# Tuning a nanobody against a FeoA-like protein

The target is a ferrous iron transporter FeoA-like domain-containing protein, and the binder is a 114-residue nanobody.

Target sequence: MLSRSSDAVPLPLTDPSRPVVCVKVVAGHRLRQRLADLGIVPGTELNVVRPHAPGGPLVVEVRGSRLALGQGMAHGILVVPADTDGS

Starting binder: QVQLVESGGGLVQAEGSLRLSCLVSGDDISEYLMGWYRQAPGKQREFVARISVDGEAKYADSVRGRFTISKDNSKKTLYLQMGSLQPEDTAVYYCRLMDERNYWGQGTQVTVSS

Backbone model:
Amino acid sequence: MLSRSSDAVPLPLTDPSRPVVCVKVVAGHRLRQRLADLGIVPGTELNVVRPHAPGGPLVVEVRGSRLALGQGMAHGILVVPADTDGS
Amino acid sequence: QVQLVESGGGLVQAEGSLRLSCLVSGDDISEYLMGWYRQAPGKQREFVARISVDGEAKYADSVRGRFTISKDNSKKTLYLQMGSLQPEDTAVYYCRLMDERNYWGQGTQVTVSS
């Protein structure tokens, strides 16, 4: 059997040591639009920057900028590991 | 149901070109991340290219500058233009449509002879 294909997981559940790519935003219309305005759409690469406190906002790096995402917002961002070449 | 059908594969000499197509039925494709993957005999499936919803493309280093991914939302078709083909590009090429579920095509064989 081929290796298991990557299952998408919510962004807060990922290993911050590796970049991930967004495959879906599970959110209502208003929140999806807000995330899109911040540059987060299917295909966007993100890096999780280590958060400083449990329950606090998740900090991610997108296109060289850091964004603070609330936990509910972050859980709506489904991601898979970025592909092997690191780009 | 969403179905993905690849076409355009074949036998080509080294330095040749091919264009692969992936036709999607059963859904609109404008809101999905899509990509191409390939699997050579005895190897694991590997990433080739992906294209974001806003049109940004990413490529594996091994194909950068030789392959071009594109998507035509109105035709529900993903493309891979492959140029400067080499024997190591020989593989089955798979189209992928990504969301929380995993949609793959059945694959199209590309064989590059030296």
């Amino acid at each position: 059997m081929l290796s298991r294909s990557s299952d998408a997981v919510p962004l807060p559940l990922t290993d911050p040591s590796r970049p991930v790519v967004c495959v879906k935003v599970v959110a209502g219309h208003r929140l999806r639009q807000r995330l899109a305005d911040l540059g987060i759409v299917p295909g966007t690469e993100l890096n999780v920057v280590r958060p400083h406190a449990p329950g606090g906002p998740l900090v991610v790096e997108v296109r060289g900028s850091r964004l603070a995402l609330g936990q509910g917002m972050a859980h709506g961002i489904l991601v898979v590991p970025a592909d092997t070449d690191g780009s | 149901q969403v179905q993905l059908v690849e076409s355009g594969g074949g036998l080509v000499q080294a330095e040749g070109s091919l264009r692969l197509s992936c036709l999607v039925s059963g859904d609109d494709i404008s809101e999905y991340l899509m990509g191409w993957y390939r699997q050579a005999p005895g190897k694991q499936r590997e990433f080739v290219a992906r294209i974001s919803v806003d049109g940004e493309a990413k490529y594996a280093d091994s194909v950068r500058g030789r392959f071009t991914i594109s998507k035509d939302n109105s035709k529900k078709t993903l493309y891979l233009q492959m140029g400067s083909l080499q024997p190591e590009d020989t593989a089955v090429y798979y189209c992928r449509l990504m969301d929380e579920r995993n949609y793959w095509g059945q694959g199209t064989q590309v064989t590059v002879s030296s």

The site spans the target's strand residues Val21, Val23, Lys24 and Gly43 to Glu45, the adjoining Val41 and Pro42, Arg63, and stretches near both termini. Numbering runs sequentially along each chain, not by an antibody scheme. All structures and binding effects here are computed, not observed. Each step makes one or more swaps in the binder and compares the result with the running best.

## 1. R50I, D54W, M98F

The binder's Arg50 (CDR2) grazes the target's Val21 and Glu45, Asp54 (CDR2) forms a salt bridge with the target's Arg63, and Met98 (CDR3) brushes the target's Val23. Predicted recognition is far poorer in this variant. It cannot be placed reliably, so no single swap can be blamed.

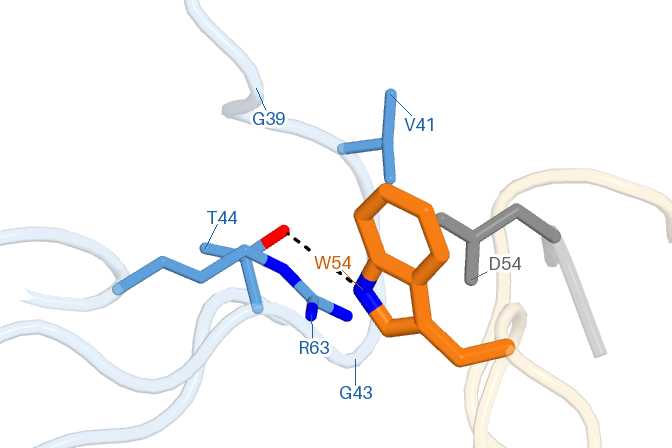
D54W near the target's Val41 and Arg63, with the old side chain gray, the new one orange and target residues blue. Each close-up shows one of several predicted models, with close polar atoms joined by dashes; only those that persist from model to model count as bonds in the text.

## 2. L33A

The binder's Leu33 (CDR1) rests against the target's Pro42 and Gly43. The variant is predicted to far outperform the start and becomes the running best. Alanine keeps the Pro42 contact and the pose shifts, bringing the binder's Met98 against the target's Val21 and its Glu56 against Arg63. A smaller side chain probably lets the surfaces settle together.

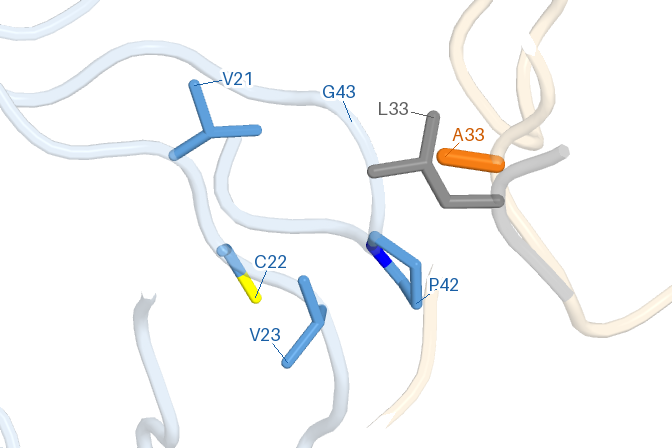
L33A beside the target's Pro42 and Gly43.

## 3. S52A, E56K

In CDR2, Ser52 lies against the target's Gly43, while Glu56 touches and salt-bridges the target's Arg63. The pair is a predicted gain for binding and is carried forward. Both new residues keep their neighbors, but the salt bridge disappears. The contacts do not explain the gain or show which swap supplies it.

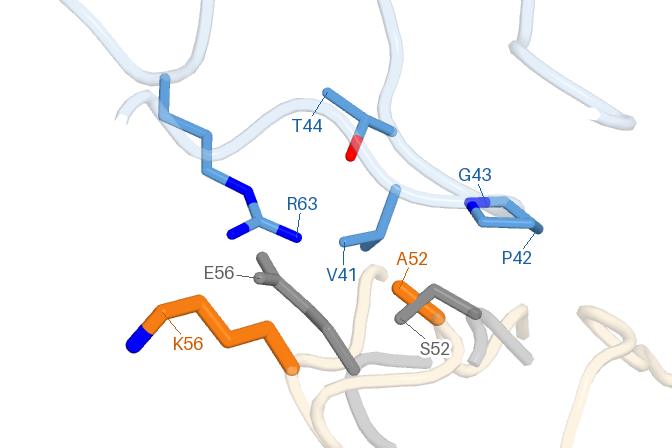
S52A and E56K with the target's Gly43 and Arg63.

## 4. V53T, E100I, N102Q

Val53 (CDR2) touches the target's Val41 and Pro42, bonding backbone to backbone with the latter. In CDR3, Glu100 touches the target's Ser5 and salt-bridges its Lys24, while Asn102 skims its Val80 and Gly86. Modelled recognition improves, and all three swaps are kept.

Thr53 retains the Pro42 contacts. Ile100 meets the target's Lys24 and Leu78 and makes a backbone hydrogen bond with its Ala8, and Gln102 bonds with its Asp7. The binder's Asp99 takes over the Lys24 bridge. A better-seated CDR3 may account for the gain, though the credit cannot be divided.

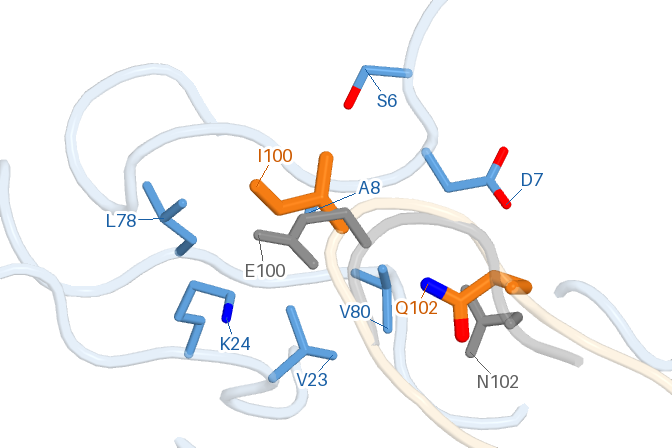
E100I and N102Q among the target's Asp7, Ala8, Lys24 and Leu78.

## 5. A33F, R101S

The binder's Ala33 touches the target's Pro42, and Arg101 (CDR3) only grazes the target's Asp7. The computed result is a large regression. Phenylalanine reaches the target's Val21, Val23 and Gly43 as well, while Ser101 skims the N-terminus. The binder loses hydrogen bonds from Arg50 to Gly43 and Ile100 to Ala8, plus Met98's contact with Val21. The ring may wedge the surfaces apart, although R101S could contribute.

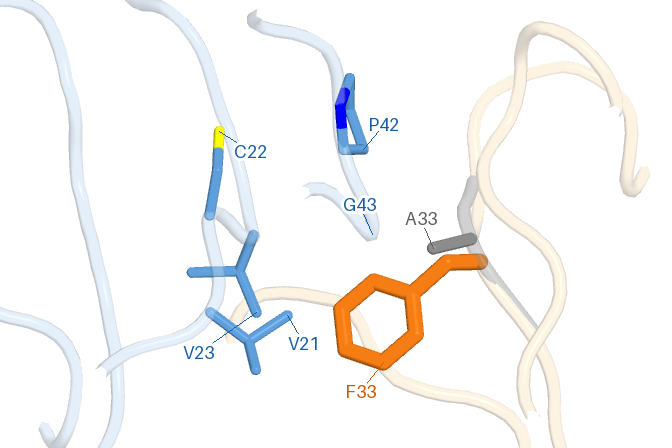
A33F against the target's Val21, Val23, Pro42 and Gly43.

## 6. R50Y

The binder's Arg50 now lies along the target's Val21, hydrogen-bonds to the Gly43 backbone, and salt-bridges Glu45 and Asp83. With tyrosine, predicted recognition is far poorer. No dependable pose emerges, plausibly because a rigid, neutral ring cannot serve two acidic partners.

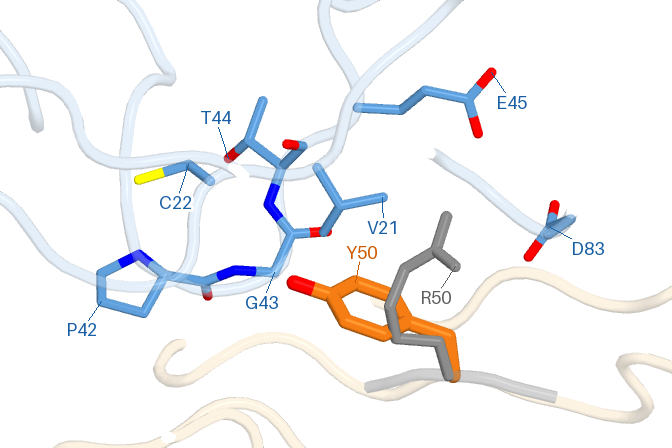
R50Y, laid onto the earlier design's pose, near the target's Gly43, Glu45 and Asp83.

## 7. R50K

This swap keeps the positive charge with which the binder's Arg50 pairs with the target's Glu45 and Asp83. The variant is predicted to underperform the running best. Lysine retains only the Glu45 bridge, suggesting that arginine's broad guanidinium group reaches more partners than a single amine can.

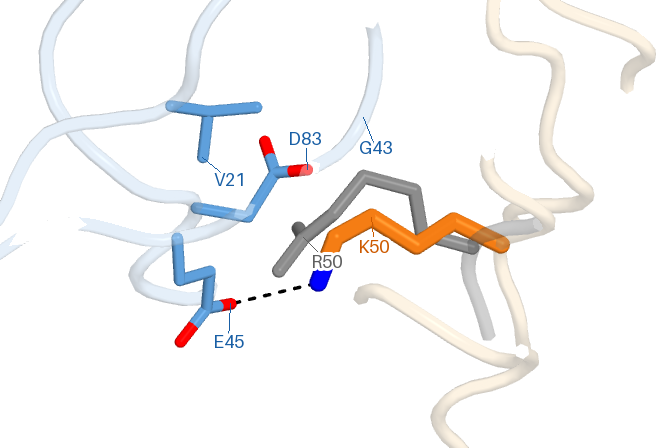
R50K with the target's Val21, Gly43, Glu45 and Asp83.

## 8. I100T

The binder's Ile100 leans on the target's Lys24 and Leu78 and bonds to Ala8 through its backbone. The swap is roughly binding-neutral in the model, and isoleucine stays. Threonine keeps the backbone bond and settles against Ala8, while the other two contacts and the binder's Asp99 bridge to Lys24 go. These side-chain contacts therefore seem dispensable.

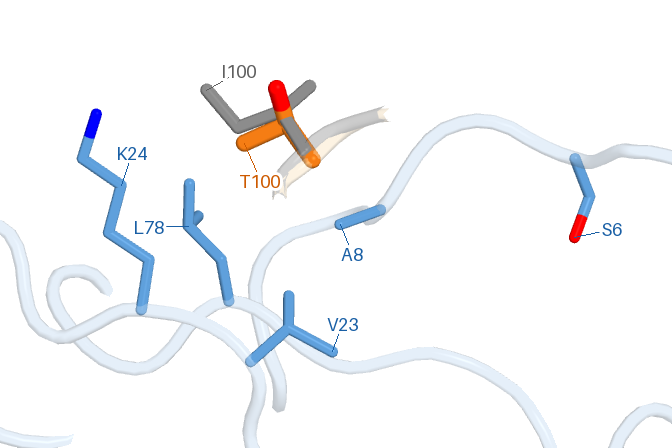
I100T near the target's Ala8, Lys24 and Leu78.

## 9. E31W

The binder's Glu31 (CDR1) makes only glancing contact with the target's Arg32 and Pro42. Predicted recognition about equals that of the running best, which stands. Tryptophan merely brushes Pro42, as might be expected at the rim. The binder's Arg50 loses its bond to Gly43 at no evident cost.

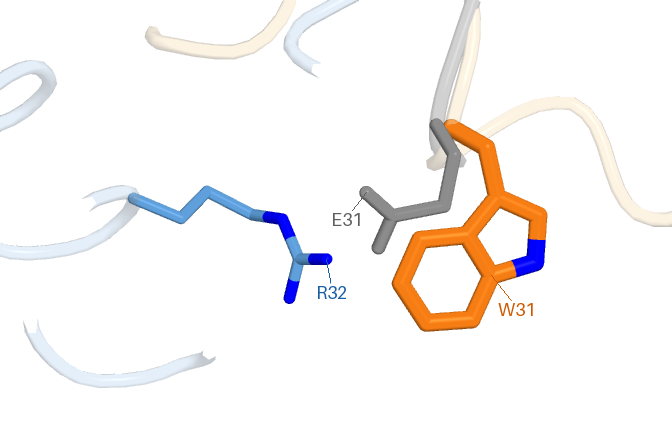
E31W with the target's Arg32.

## 10. D54W

The binder's Asp54 touches the target's Val41 and salt-bridges its Arg63. Tryptophan here is a predicted regression. The ring spreads over the target's Ala36, Gly39 and Val41, but the bridge goes, as does the binder's Arg50 bond to Gly43. Extra nonpolar contact apparently does not repay the lost charge pair.

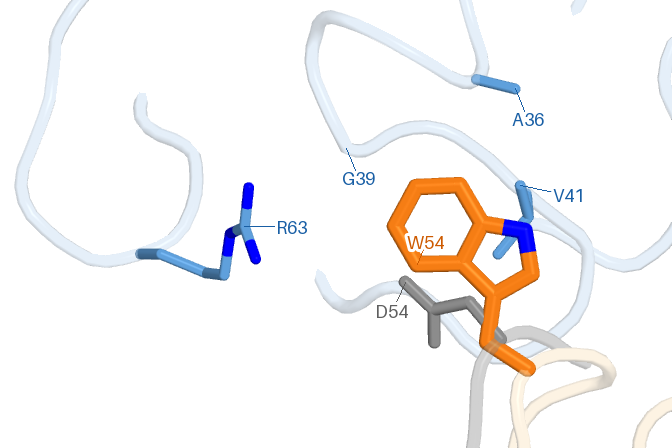
D54W among the target's Ala36, Gly39, Val41 and Arg63.

## 11. R50Q

A neutral amide replaces the binder's Arg50, partner of the target's Val21, Gly43, Glu45 and Asp83. Computed recognition is poorer. Glutamine keeps the Gly43 hydrogen bond but neither salt bridge, and the binder's Gln102 picks up the target's Ser5. Lysine and glutamine each seem to do only part of arginine's job.

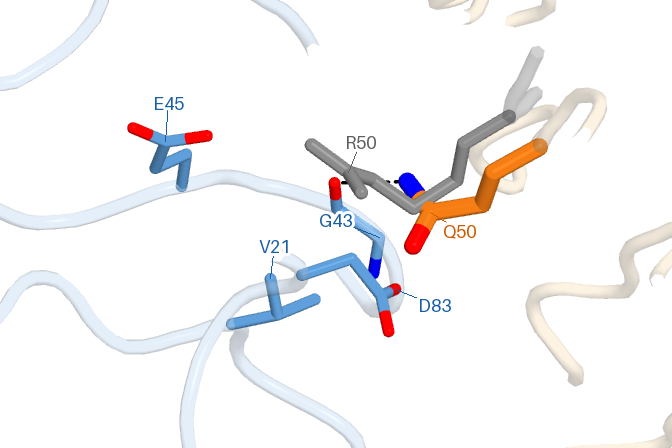
R50Q facing the target's Gly43, Glu45 and Asp83.

## 12. T53L, D54T, K56R

The binder's Thr53 holds the target's Pro42, Asp54 contacts Val41 and Arg63, and Lys56 also lies against Arg63. This variant is predicted to underperform the running best. Leu53 keeps the backbone bond and adds Val41, but Thr54 forms no salt bridge, Arg56 puts positive charge close to Arg63, and Arg50 loses its Gly43 bond. Poorer charge matching is a likely, though not isolated, cause.

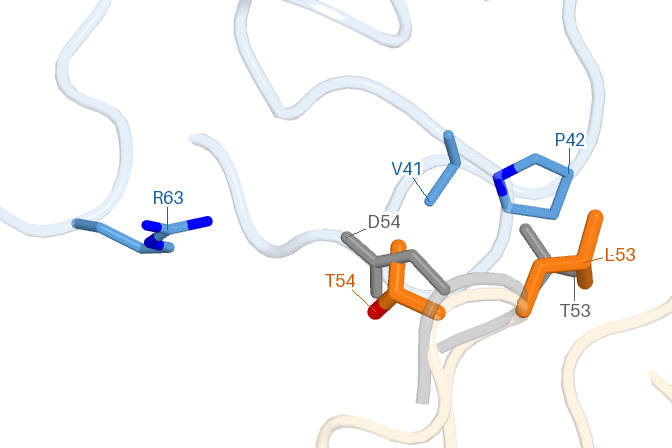
T53L and D54T beside the target's Val41, Pro42 and Arg63.

## 13. E31I, R50Y, T53V

The binder's Glu31 grazes the target's Arg32 and Pro42, Arg50 bridges Glu45 and Asp83, and Thr53 bonds to Pro42. The combination is a large predicted loss for binding. The variant finds no convincing placement, as with R50Y alone, so it says little about the other two swaps.

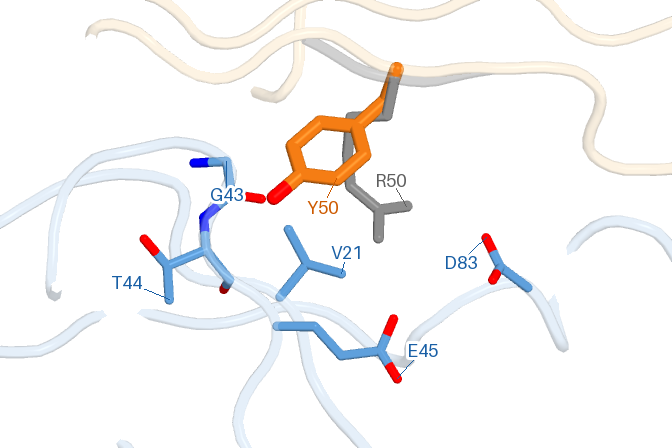
R50Y, superimposed on the earlier design's pose, with the target's Val21, Glu45 and Asp83.

## 14. M98S

The binder's Met98 lies across the target's Val21 and Val23. With serine, modelled recognition falls far below that of the running best. The short, polar side chain hardly reaches Val23, probably leaving this hydrophobic patch poorly covered.

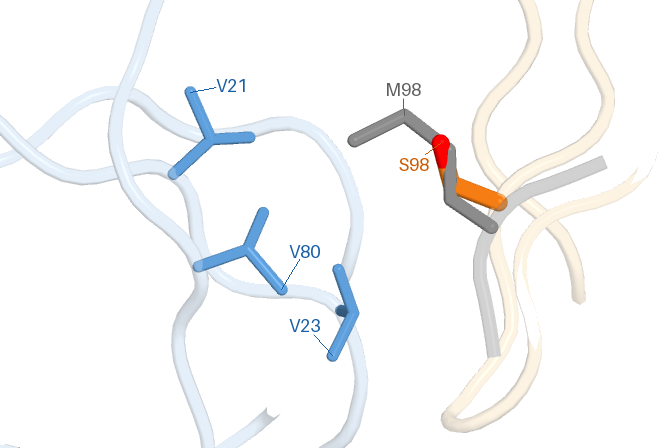
M98S over the target's Val21 and Val23.

## 15. A33V, I100E

The binder's Ala33 touches the target's Pro42, and Ile100 contacts Ala8, Lys24 and Leu78. The prediction is a large regression. Val33 adds Gly43, Glu100 keeps isoleucine's contacts, and Thr53 gains a hydrogen bond to Pro42. However, the binder's Arg50 loses its Gly43 bond and Asp99 its Lys24 bridge. Crowding at position 33 would fit the leucine and phenylalanine results, but the glutamate may share the blame.

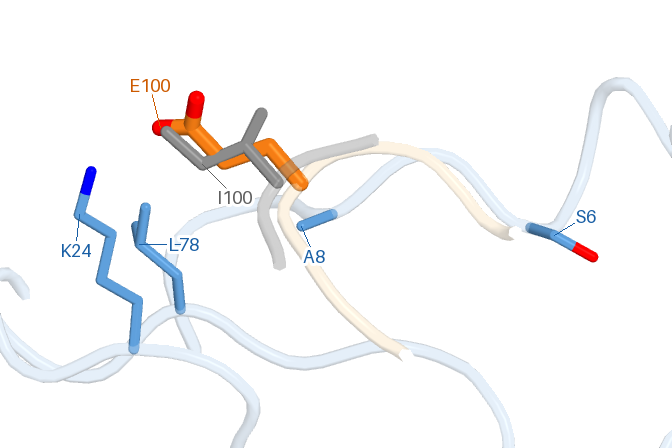
I100E near the target's Ala8, Lys24 and Leu78.

## 16. E31D, K56D

The binder's Glu31 skims the target's Arg32 and Pro42, and Lys56 rests against its Arg63. Predicted recognition is essentially intact, and the running best is unchanged. Asp31 grazes Pro42, while Asp56 forms a salt bridge with Arg63 that brings no clear benefit, perhaps because the binder's Asp54 already supplies a counter-charge.

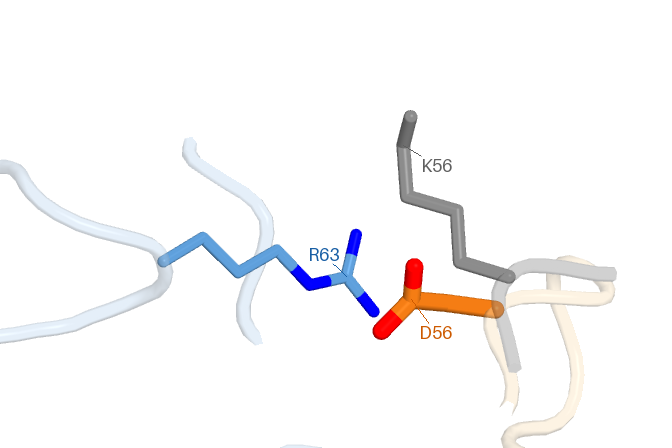
K56D beside the target's Arg63.

## The final design

The best design is the one from step 4, carrying L33A, S52A, V53T, E56K, E100I and N102Q. Its interface is modelled with confidence, and it is predicted to bind far better than the start.

Final binder: QVQLVESGGGLVQAEGSLRLSCLVSGDDISEYAMGWYRQAPGKQREFVARIATDGKAKYADSVRGRFTISKDNSKKTLYLQMGSLQPEDTAVYYCRLMDIRQYWGQGTQVTVSS

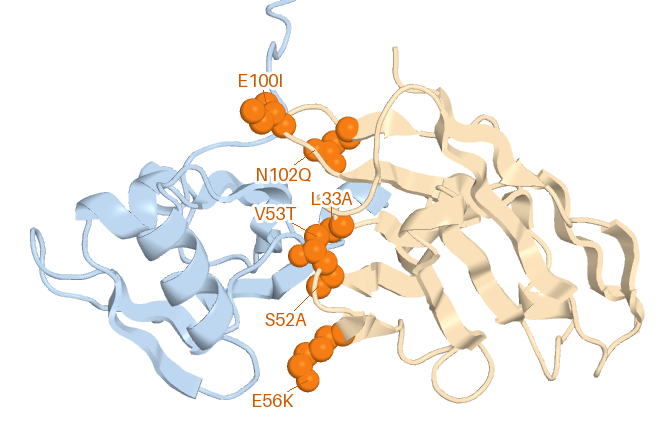
The whole final complex, with the target pale blue, the binder pale orange and side chains that differ from the start as orange spheres.

## What this target wants

The predictions favor a small residue, alanine, at binder position 33 against the target's Pro42. They favor arginine at 50, reaching the target's Glu45 and Asp83, and a long nonpolar side chain such as methionine at 98, covering its Val21 and Val23. Aspartate at 54, paired with the target's Arg63, is also preferred.

Binder positions 53 and 100 contribute backbone hydrogen bonds to the target's Pro42 and Ala8, and isoleucine or threonine serves at 100. Position 31 appears tolerant, and 56 seems to accept either lysine or aspartate.

The predictions argue against bulk at 33, replacing Arg50 (especially with tyrosine), shortening Met98 to serine, and trading Asp54's charge for a large hydrophobic ring.